Fitting a minibinder to a Synechococcus elongatus nuclease family protein

The site on this GIY-YIG nuclease family protein from Synechococcus elongatus poses a mixed chemical problem. Positively charged arginines lie among nonpolar side chains and a stretch of strand, so a binder has to reckon with charge, shape and backbone hydrogen bonding at once. All structures and outcomes here are model predictions, and experiments might show different effects on binding.

Target sequence: MTPALNELPLQPFVDAEGQLPLAELEGIGIYAIYDRDRQLQLIHYSRNVSLSLQQHLLRQPDRCYWFRAQRCDRPDRQQLEALQQAWLAEQLQVPPGNGDQAADWEPRLDVRQWLPESELTAILTASDFEQPQLLKAAARRWETELLAQLTARGVRQSLRFDPKQKELGRLTLKSDRPTVSVITP

Starting binder, 69 residues: NEKERRRERIERRYEKKIKKYLEKQGYSSSIAKEFYLFYDEFYDDDDDDYEAYVYVGGKYYRFNADFLQ

The predicted pose of the binder on its target:
């Protein structure tokens, strides 16, 4: 099944209660993100639509106001790429996130992109034993700022970051999905 | 290129481990009718960016990098 993008419901990133309406989006699928004025910003697929939408909200809080999304049961990346291209072909112009502003949407949330150069240099010249703790401390400071931005957007839901990724200097959201399937034919 | 070689290496690791897992459970590896390697949406630099899926008995089963450890 390959719905046209405009056949999917337009949903708010943040509902009236301050929650993210993402419960049915845990898993593989495709999505489209719209700004406050409902201008399409990005069409992409991912292994977890819910986590991807939350990561984009953290990355671009002023450009994530509405979304359309479709979960896909079949984990066929080629099929998702074809659907992405079909949605892009429906548009008169390439969305900024799929074109000249891709850099606003693609990078991980990594302290190396946030820290002043002198502070980053000091961390990277510390011992291998000390670096994870320094990166983690920097990630925690940045987390506080990002969460304040989400509070300003009206988000009242807690977001859950992977603490192991903070030792690498990254702010990566953690899924509650099981890590390994148990096969019972 | 290097990304393609990395993907092929990761794919073979998943295929091997899933085959051994099925055999250890008492099944033929042929019960897995489809296999997919799935990458993270924007980046593919870490093993964690990759997951594998197999179709068995009408259902897709997911394996991530923890399964490879």
């Amino acid at each position: 099944m390959t719905p046209a993008l405009n056949e999917l419901p337009l949903q708010p990133f943040v509902d009236a209660e301050g929650q993210l309406p993402l419960a049915e989006l845990e898993g593989i699928g495709i999505y489209a993100i719209y700004d406050r004025d409902r201008q399409l910003q990005l069409i992409h697929y991912s292994r977890n639509v819910s986590l991807s939408l939350q990561q984009h909200l953290l990355r671009q809080p002023d450009r994530c106001y509405w979304f359309r999304a479709q979960r896909c049961d079949r984990p066929d990346r080629q099929q998702l790429e074809a659907l992405q291209q079909a949605w892009l072909a429906e548009q008169l112009q390439v969305p900024p996130g799929n074109g000249d502003q891709a850099a606003d949407w693609e990078p991980r949330l990594d302290v190396r992109q946030w820290l002043p150069e002198s502070e980053l240099t000091a961390i990277l010249t510390a011992s291998d034993f000390e670096q994870p703790q320094l990166l983690k401390a920097a990630a925690r400071r940045w987390e506080t700022e990002l969460l304040a931005q989400l509070t300003a957007r009206g988000v009242r839901q807690s977001l859950r970051f992977d603490p192991k990724q903070k030792e690498l200097g990254r702010l990566t959201l953690k899924s509650d999905r099981p890590t390994v399937s148990v096969i019972t034919p | 290129n290097e990304k393609e070689r990395r993907r092929e290496r990761i794919e073979r690791r998943y295929e091997k481990k899933i085959k051994k897992y099925l055999e250890k459970q008492g099944y033929s590896s042929s019960i897995a009718k489809e296999f997919y390697l799935f990458y993270d949406e924007f980046y593919d630099d870490d093993d964690d960016d990759y997951e594998a899926y197999v179709y068995v008995g009408g259902k897709y089963y997911r394996f991530n990098a923890d399964f490879l450890q």

At the start, binder Phe38 nestles among target Ile28, Tyr45, Pro75 and Leu80. An acidic binder loop faces target Arg47, Arg108 and Arg170, while the binder's third strand runs beside target Val180 to Ile183. Every change is made in the binder, and each trial builds on and is compared with the best design so far.

1. Q: What do Glu41Leu and Asn64His do together? A: They underperform the start in silico by a wide margin. Glu41 only grazes target His44 and Tyr45, and Leu41 finds no stable partner. His64 keeps the contact with target Thr179 and adds a backbone hydrogen bond, but the binder shifts, and its Tyr36 loses target Arg74, Pro75 and Asp76. A local gain can come with losses elsewhere. Neither change is kept.

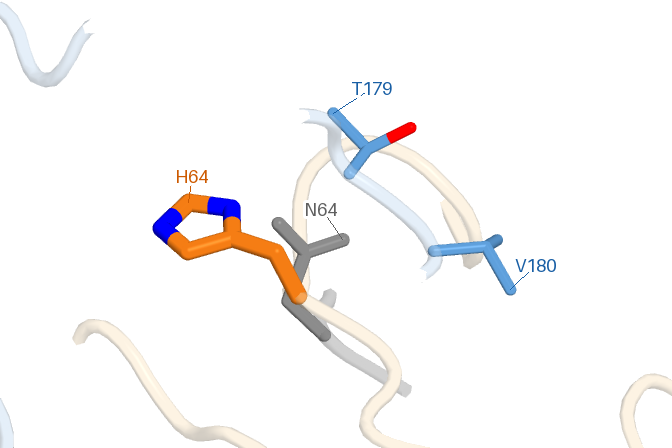
Asn64His beside target Thr179 and Val180, with the old side chain gray, the new one orange and target residues blue. The close-ups each come from a single predicted structure, whose polar contacts are dashed; the text goes by what most predictions agree on, which may be fewer bonds.

2. Q: How does the design fare with Tyr50Phe and Phe63Leu? A: It heavily underperforms in silico. Either ring at position 50 merely brushes target Arg47. Phe63, however, rests on target Val180, and the smaller Leu63 has no lasting contact, which may account for part of the drop. Binder Tyr39 also leaves target Arg77, and binder Asp46 loses its salt bridge to target Arg170.

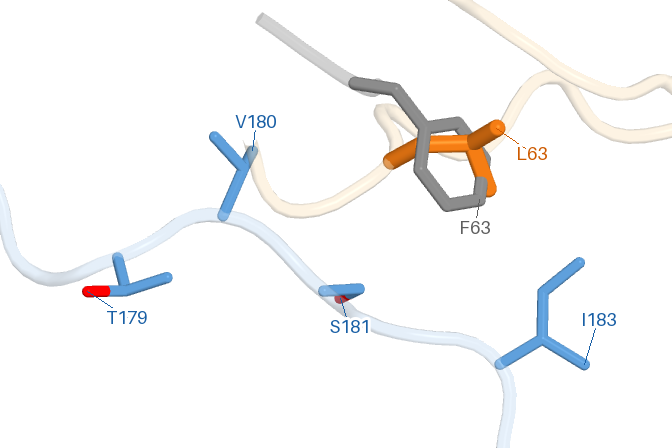
Phe63Leu with target Thr179, Val180, Ser181 and Ile183.

3. Q: What follows from Tyr36Trp, Asp49Arg and Tyr60Arg? A: The variant underperforms severely in silico, and the model cannot place it reliably. In the starting design, both tyrosines lie against target Arg74 and Pro75, and Asp49 pairs with target Arg108. Putting positive charges near these arginines plausibly causes repulsion, though the bulkier tryptophan could also be responsible.

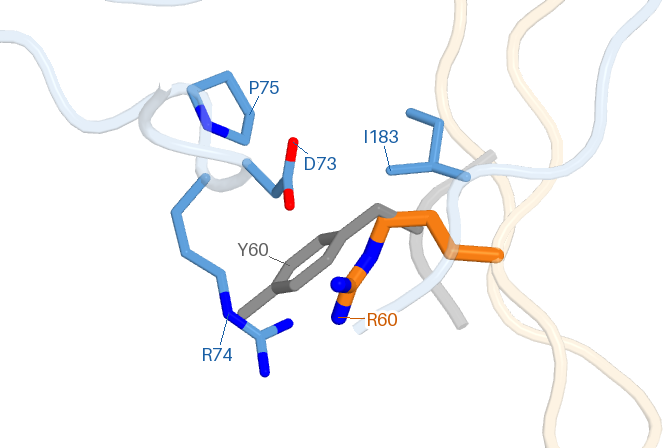
Tyr60Arg near target Asp73, Arg74, Pro75 and Ile183.

4. Q: And Tyr53His with Phe63Tyr? A: This pair also underperforms badly in silico, leaving the binder's position uncertain. Tyr53 normally covers target Ile28 and Pro75, while Phe63 covers target Val180. Both replacements are still aromatic, but each alters size and polarity beside nonpolar partners, which may spoil the fit.

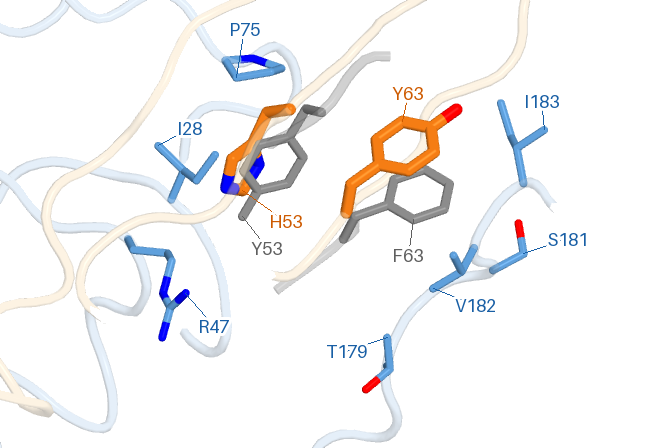
Tyr53His and Phe63Tyr amid target residues including Ile28, Pro75, Thr179 and Ile183.

5. Q: Where do Val56Ile, Tyr61Leu and Asp66Thr lead? A: To a design that underperforms in silico, so the start remains the best design so far. Val56 touches target Ile183, whereas Ile56 makes no consistent contact. Tyr61 spans target Ser181, Val182 and Ile183, but Leu61 reaches only Val182. Position 66 stays at the fringe of target Thr179. Thinner coverage of the target strand is a likely cost.

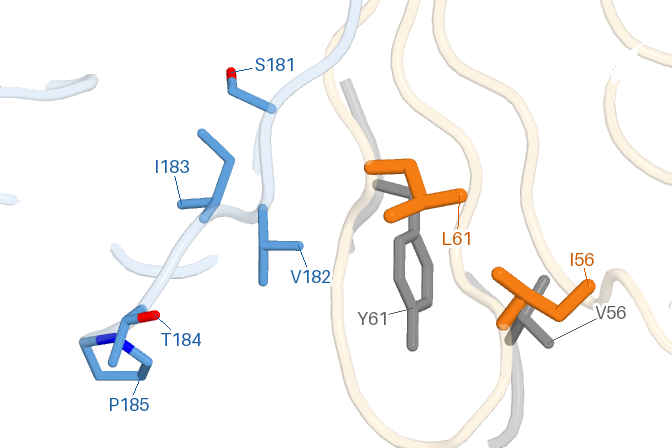
Tyr61Leu and Val56Ile along target Ser181 to Pro185.

6. Q: What comes of Glu41Asp and Lys59Ile? A: The pair outperforms the start in silico, and both changes carry forward. Where Glu41 hardly meets the target, the shorter Asp41 forms a hydrogen bond to target Tyr45 and a salt bridge to target Arg77, despite the nearby negative charge of target Glu81. Lys59 has no regular partner, but the branched, nonpolar Ile59 settles on target Val182 and Thr184. These gains seem to outweigh the contacts lost by binder Tyr36 with target Arg74 and Asp76, and by binder Phe38 with target Ser46. Neither change can be credited alone.

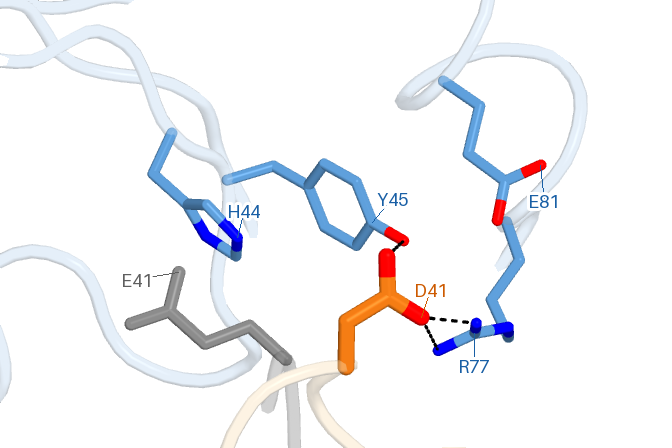
Glu41Asp with target His44, Tyr45, Arg77 and Glu81, the old binder laid onto the new pose.

7. Q: What is the effect of Tyr21Trp and Tyr60Lys? A: In silico, the variant greatly underperforms the best design so far and has no dependable placement. Before the changes, Tyr21 leans on target Val180, and Tyr60 lies across target Pro75, Ile183 and Pro185, its backbone bonded to Ile183. Tryptophan may crowd the first spot, while lysine replaces a flat ring with a flexible, charged chain at the second.

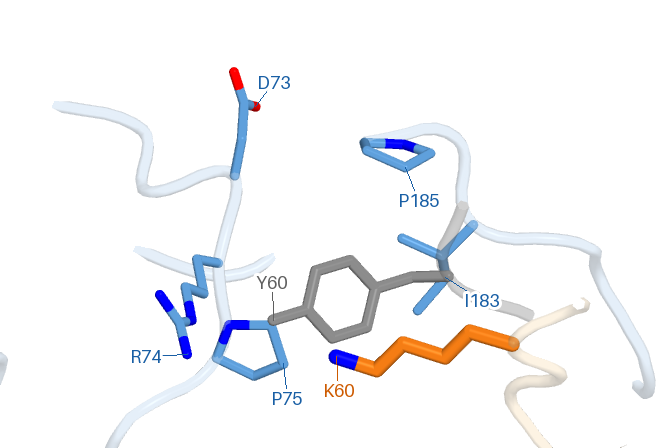
Tyr60Lys among target Arg74, Pro75, Ile183 and Pro185.

8. Q: How do Tyr21Phe, Phe42Glu and Asp49Asn compare? A: Together they outperform in silico, and all three join the best design so far. Phe21 retains the contact with target Val180. Phe42 lies on target His44 and Glu106, whereas Glu42 hydrogen-bonds to His44. Position 49 trades a salt bridge with target Arg108 for hydrogen bonds to target Arg47, and binder Tyr60 gains target Arg74. Meanwhile binder Asp46 loses its bridges to target Arg108 and Arg170, and binder Tyr43 its bond to target Glu106. Well-placed hydrogen bonds can apparently compensate for lost charge pairs.

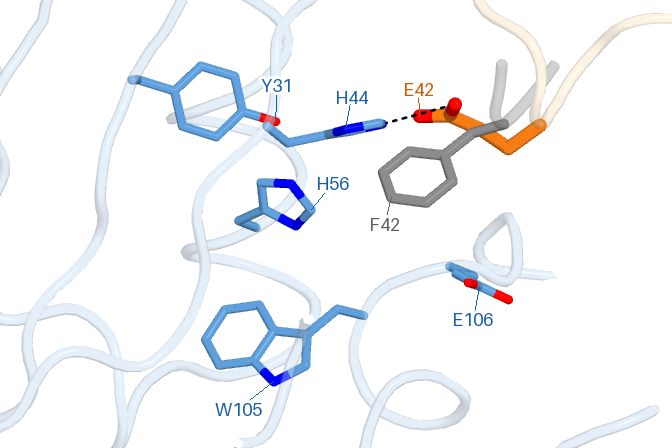
Phe42Glu near target Tyr31, His44, His56, Trp105 and Glu106.

9. Q: What happens with Glu42Arg, Asp45Ser and Phe67Pro? A: The design underperforms sharply in silico, and no trustworthy complex emerges. The changes remove the acid bonded to target His44, the acid paired with target Arg108, and the ring resting on target Thr179 and Val180. Any of these losses could matter, as could the reversed charge at binder position 42.

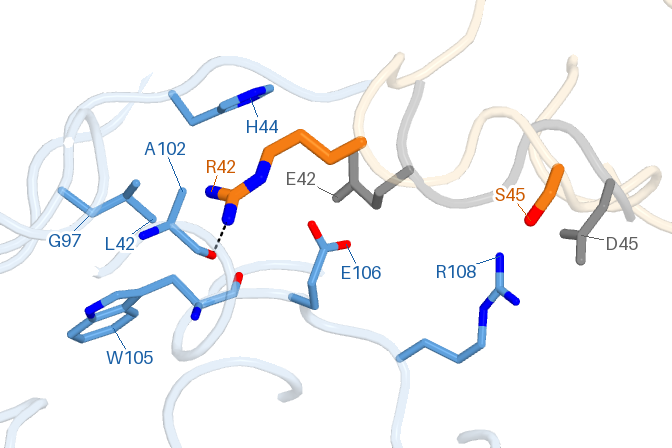
Glu42Arg and Asp45Ser with target residues including His44, Glu106 and Arg108.

10. Q: What about Asp41Gly and Arg62Met? A: They underperform by a large margin in silico. Gly41 cannot make the salt bridge to target Arg77. Met62 removes a like charge beside target Arg177 and keeps the backbone pairing with target Ser181, but gives up the side-chain hydrogen bonds to target Pro178 and Ser181. Binder Glu42 and Asn49 lose hydrogen bonds too. New contacts with target Arg77, Gln165, Arg170 and Ile183 evidently do not compensate.

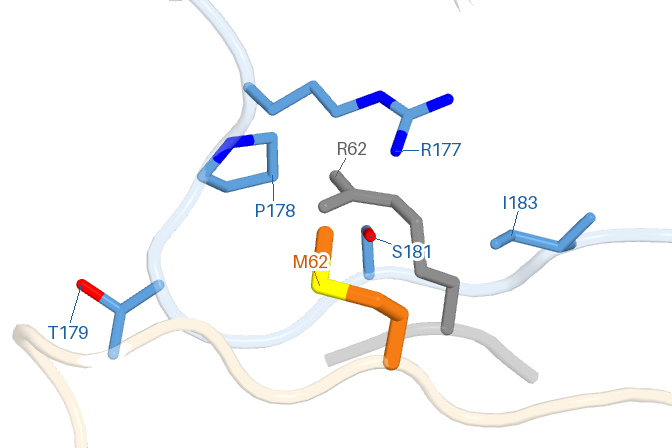
Arg62Met beside target Arg177, Pro178, Ser181 and Ile183.

11. Q: How does Tyr61Ser with Arg62Gln turn out? A: It underperforms drastically in silico, with the docking left unresolved. Serine offers little to replace the ring of Tyr61 on target Val182. Glutamine can hydrogen-bond, but may be too short to lie along target Arg177 and reach the Pro178 backbone as Arg62 does.

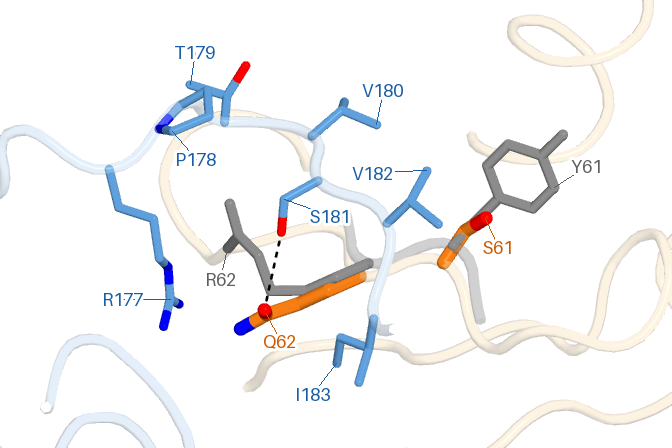
Arg62Gln and Tyr61Ser along target Arg177 to Ile183.

12. Q: What results from Asp45Ser, Asp48Asn and Ile59Met? A: The combination strongly underperforms in silico. Met59 still touches target Val182, as Ile59 does, but neutralizing the aspartates removes their salt bridges to target Arg108 and Lys164. Binder Glu42 and Tyr43 also lose contacts, although binder Glu34 and Tyr36 regain target Arg74. Lost charge pairing is a plausible cause.

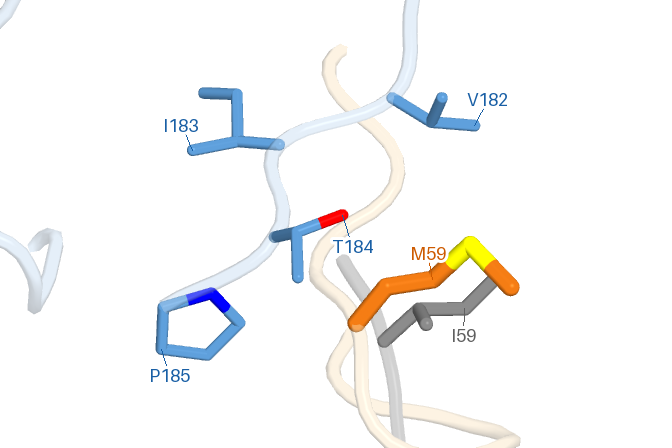
Ile59Met next to target Val182 to Pro185.

13. Q: How does the design respond to Tyr39Phe and Tyr60Pro? A: It underperforms in silico. Position 39 bonds to target Arg77 through its backbone, and that bond survives removal of the hydroxyl. Pro60 keeps a backbone bond to target Ile183 and touches that residue, but lacks the reach of Tyr60 to target Arg74, Pro75 and Pro185, which may contribute.

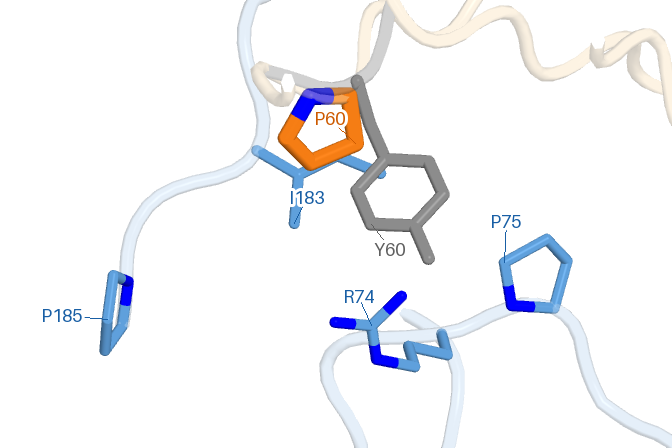
Tyr60Pro with target Arg74, Pro75, Ile183 and Pro185.

14. Q: What do Asp48Glu, Tyr60Leu and Asn64Ala bring? A: The trio underperforms in silico. Glu48 preserves the bridge to target Lys164, but the longer acid comes near target Asp162, a possible repulsion. Leu60 holds target Ile183 while giving up target Arg74, Pro75 and Pro185. Ala64 keeps its backbone pairing with target Thr179, which binder Asp66 now contacts as well.

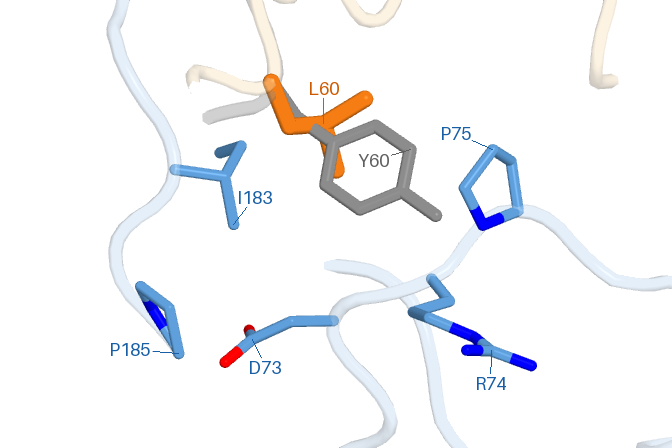
Tyr60Leu near target Asp73, Arg74, Pro75, Ile183 and Pro185.

15. Q: And if Tyr60Leu comes with Tyr39Trp? A: The variant roughly matches the best design so far in silico and is not carried forward. Leu60 gives up the same contacts as before, while Trp39 keeps the backbone bond to target Arg77 and adds packing against it. Binder Arg62 also gains target Ile183. Either the gains offset the losses, or leucine costs little here.

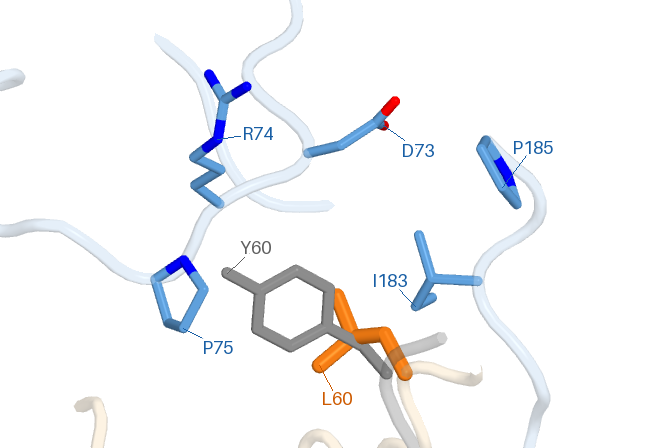
Tyr60Leu beside target Arg74, Pro75, Ile183 and Pro185.

16. Q: What is the outcome of Asp41Gln and Tyr43Glu? A: In silico, they underperform. Gln41 exchanges the salt bridge with target Arg77 for hydrogen bonds to target Tyr45 and Gln84. Glu43 turns the hydrogen bond with target Arg59 into a salt bridge, stays against target Arg108 and pairs with the backbone of target Glu106. Apart from the lost Arg77 bridge, these contacts do little to explain the decline.

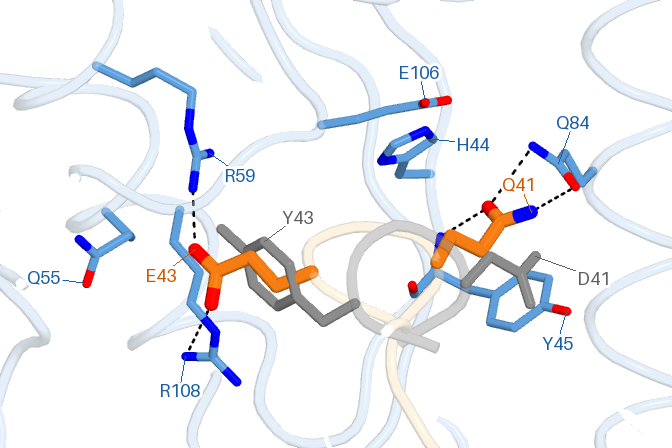
Asp41Gln and Tyr43Glu with target residues including Tyr45, Arg59, Gln84 and Arg108, the old binder laid onto the new pose.

The best design overall comes from trial 8 and carries Tyr21Phe, Glu41Asp, Phe42Glu, Asp49Asn and Lys59Ile. It far outperforms the start in silico, and its interface is predicted with confidence.

Final binder: NEKERRRERIERRYEKKIKKFLEKQGYSSSIAKEFYLFYDDEYDDDDDNYEAYVYVGGIYYRFNADFLQ

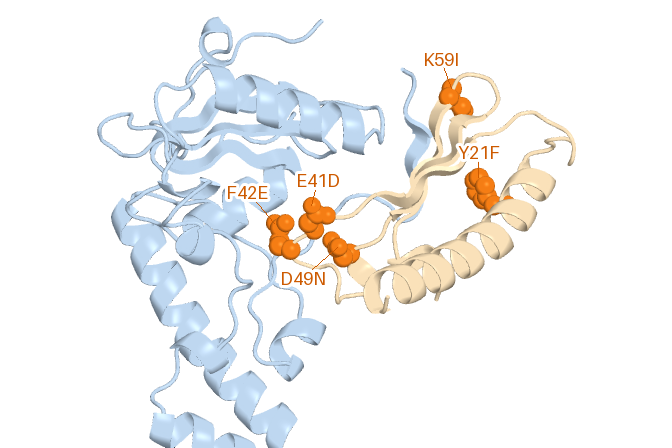
The final complex, with the target pale blue, the binder pale orange and side chains that differ from the start as orange spheres.

What does this target want? Since changes always come in groups, each preference is an inference. The predictions favor aromatic binder residues at 38 and 53 over target Ile28 and Pro75, and phenylalanines at 21, 63 and 67 around target Val180. Along the target strand, they favor backbone pairing through binder positions 60, 62 and 64, with Ile59 and Tyr61 covering target Val182. Binder Arg62 appears worth keeping despite nearby target Arg177, and position 60 suits tyrosine, or leucine in at least one setting.

In the binder's loop, the predictions favor specific partners: Asp40 and Asn49 for target Arg47, Asp41 for target Arg77, Glu42 for target His44, Asp45 for target Arg108 and Asp48 for target Lys164. They argue against new positive charges at binder positions 42, 49 and 60, against removing the acids at 41, 45 and 48, and against shrinking the rings at 61 and 63.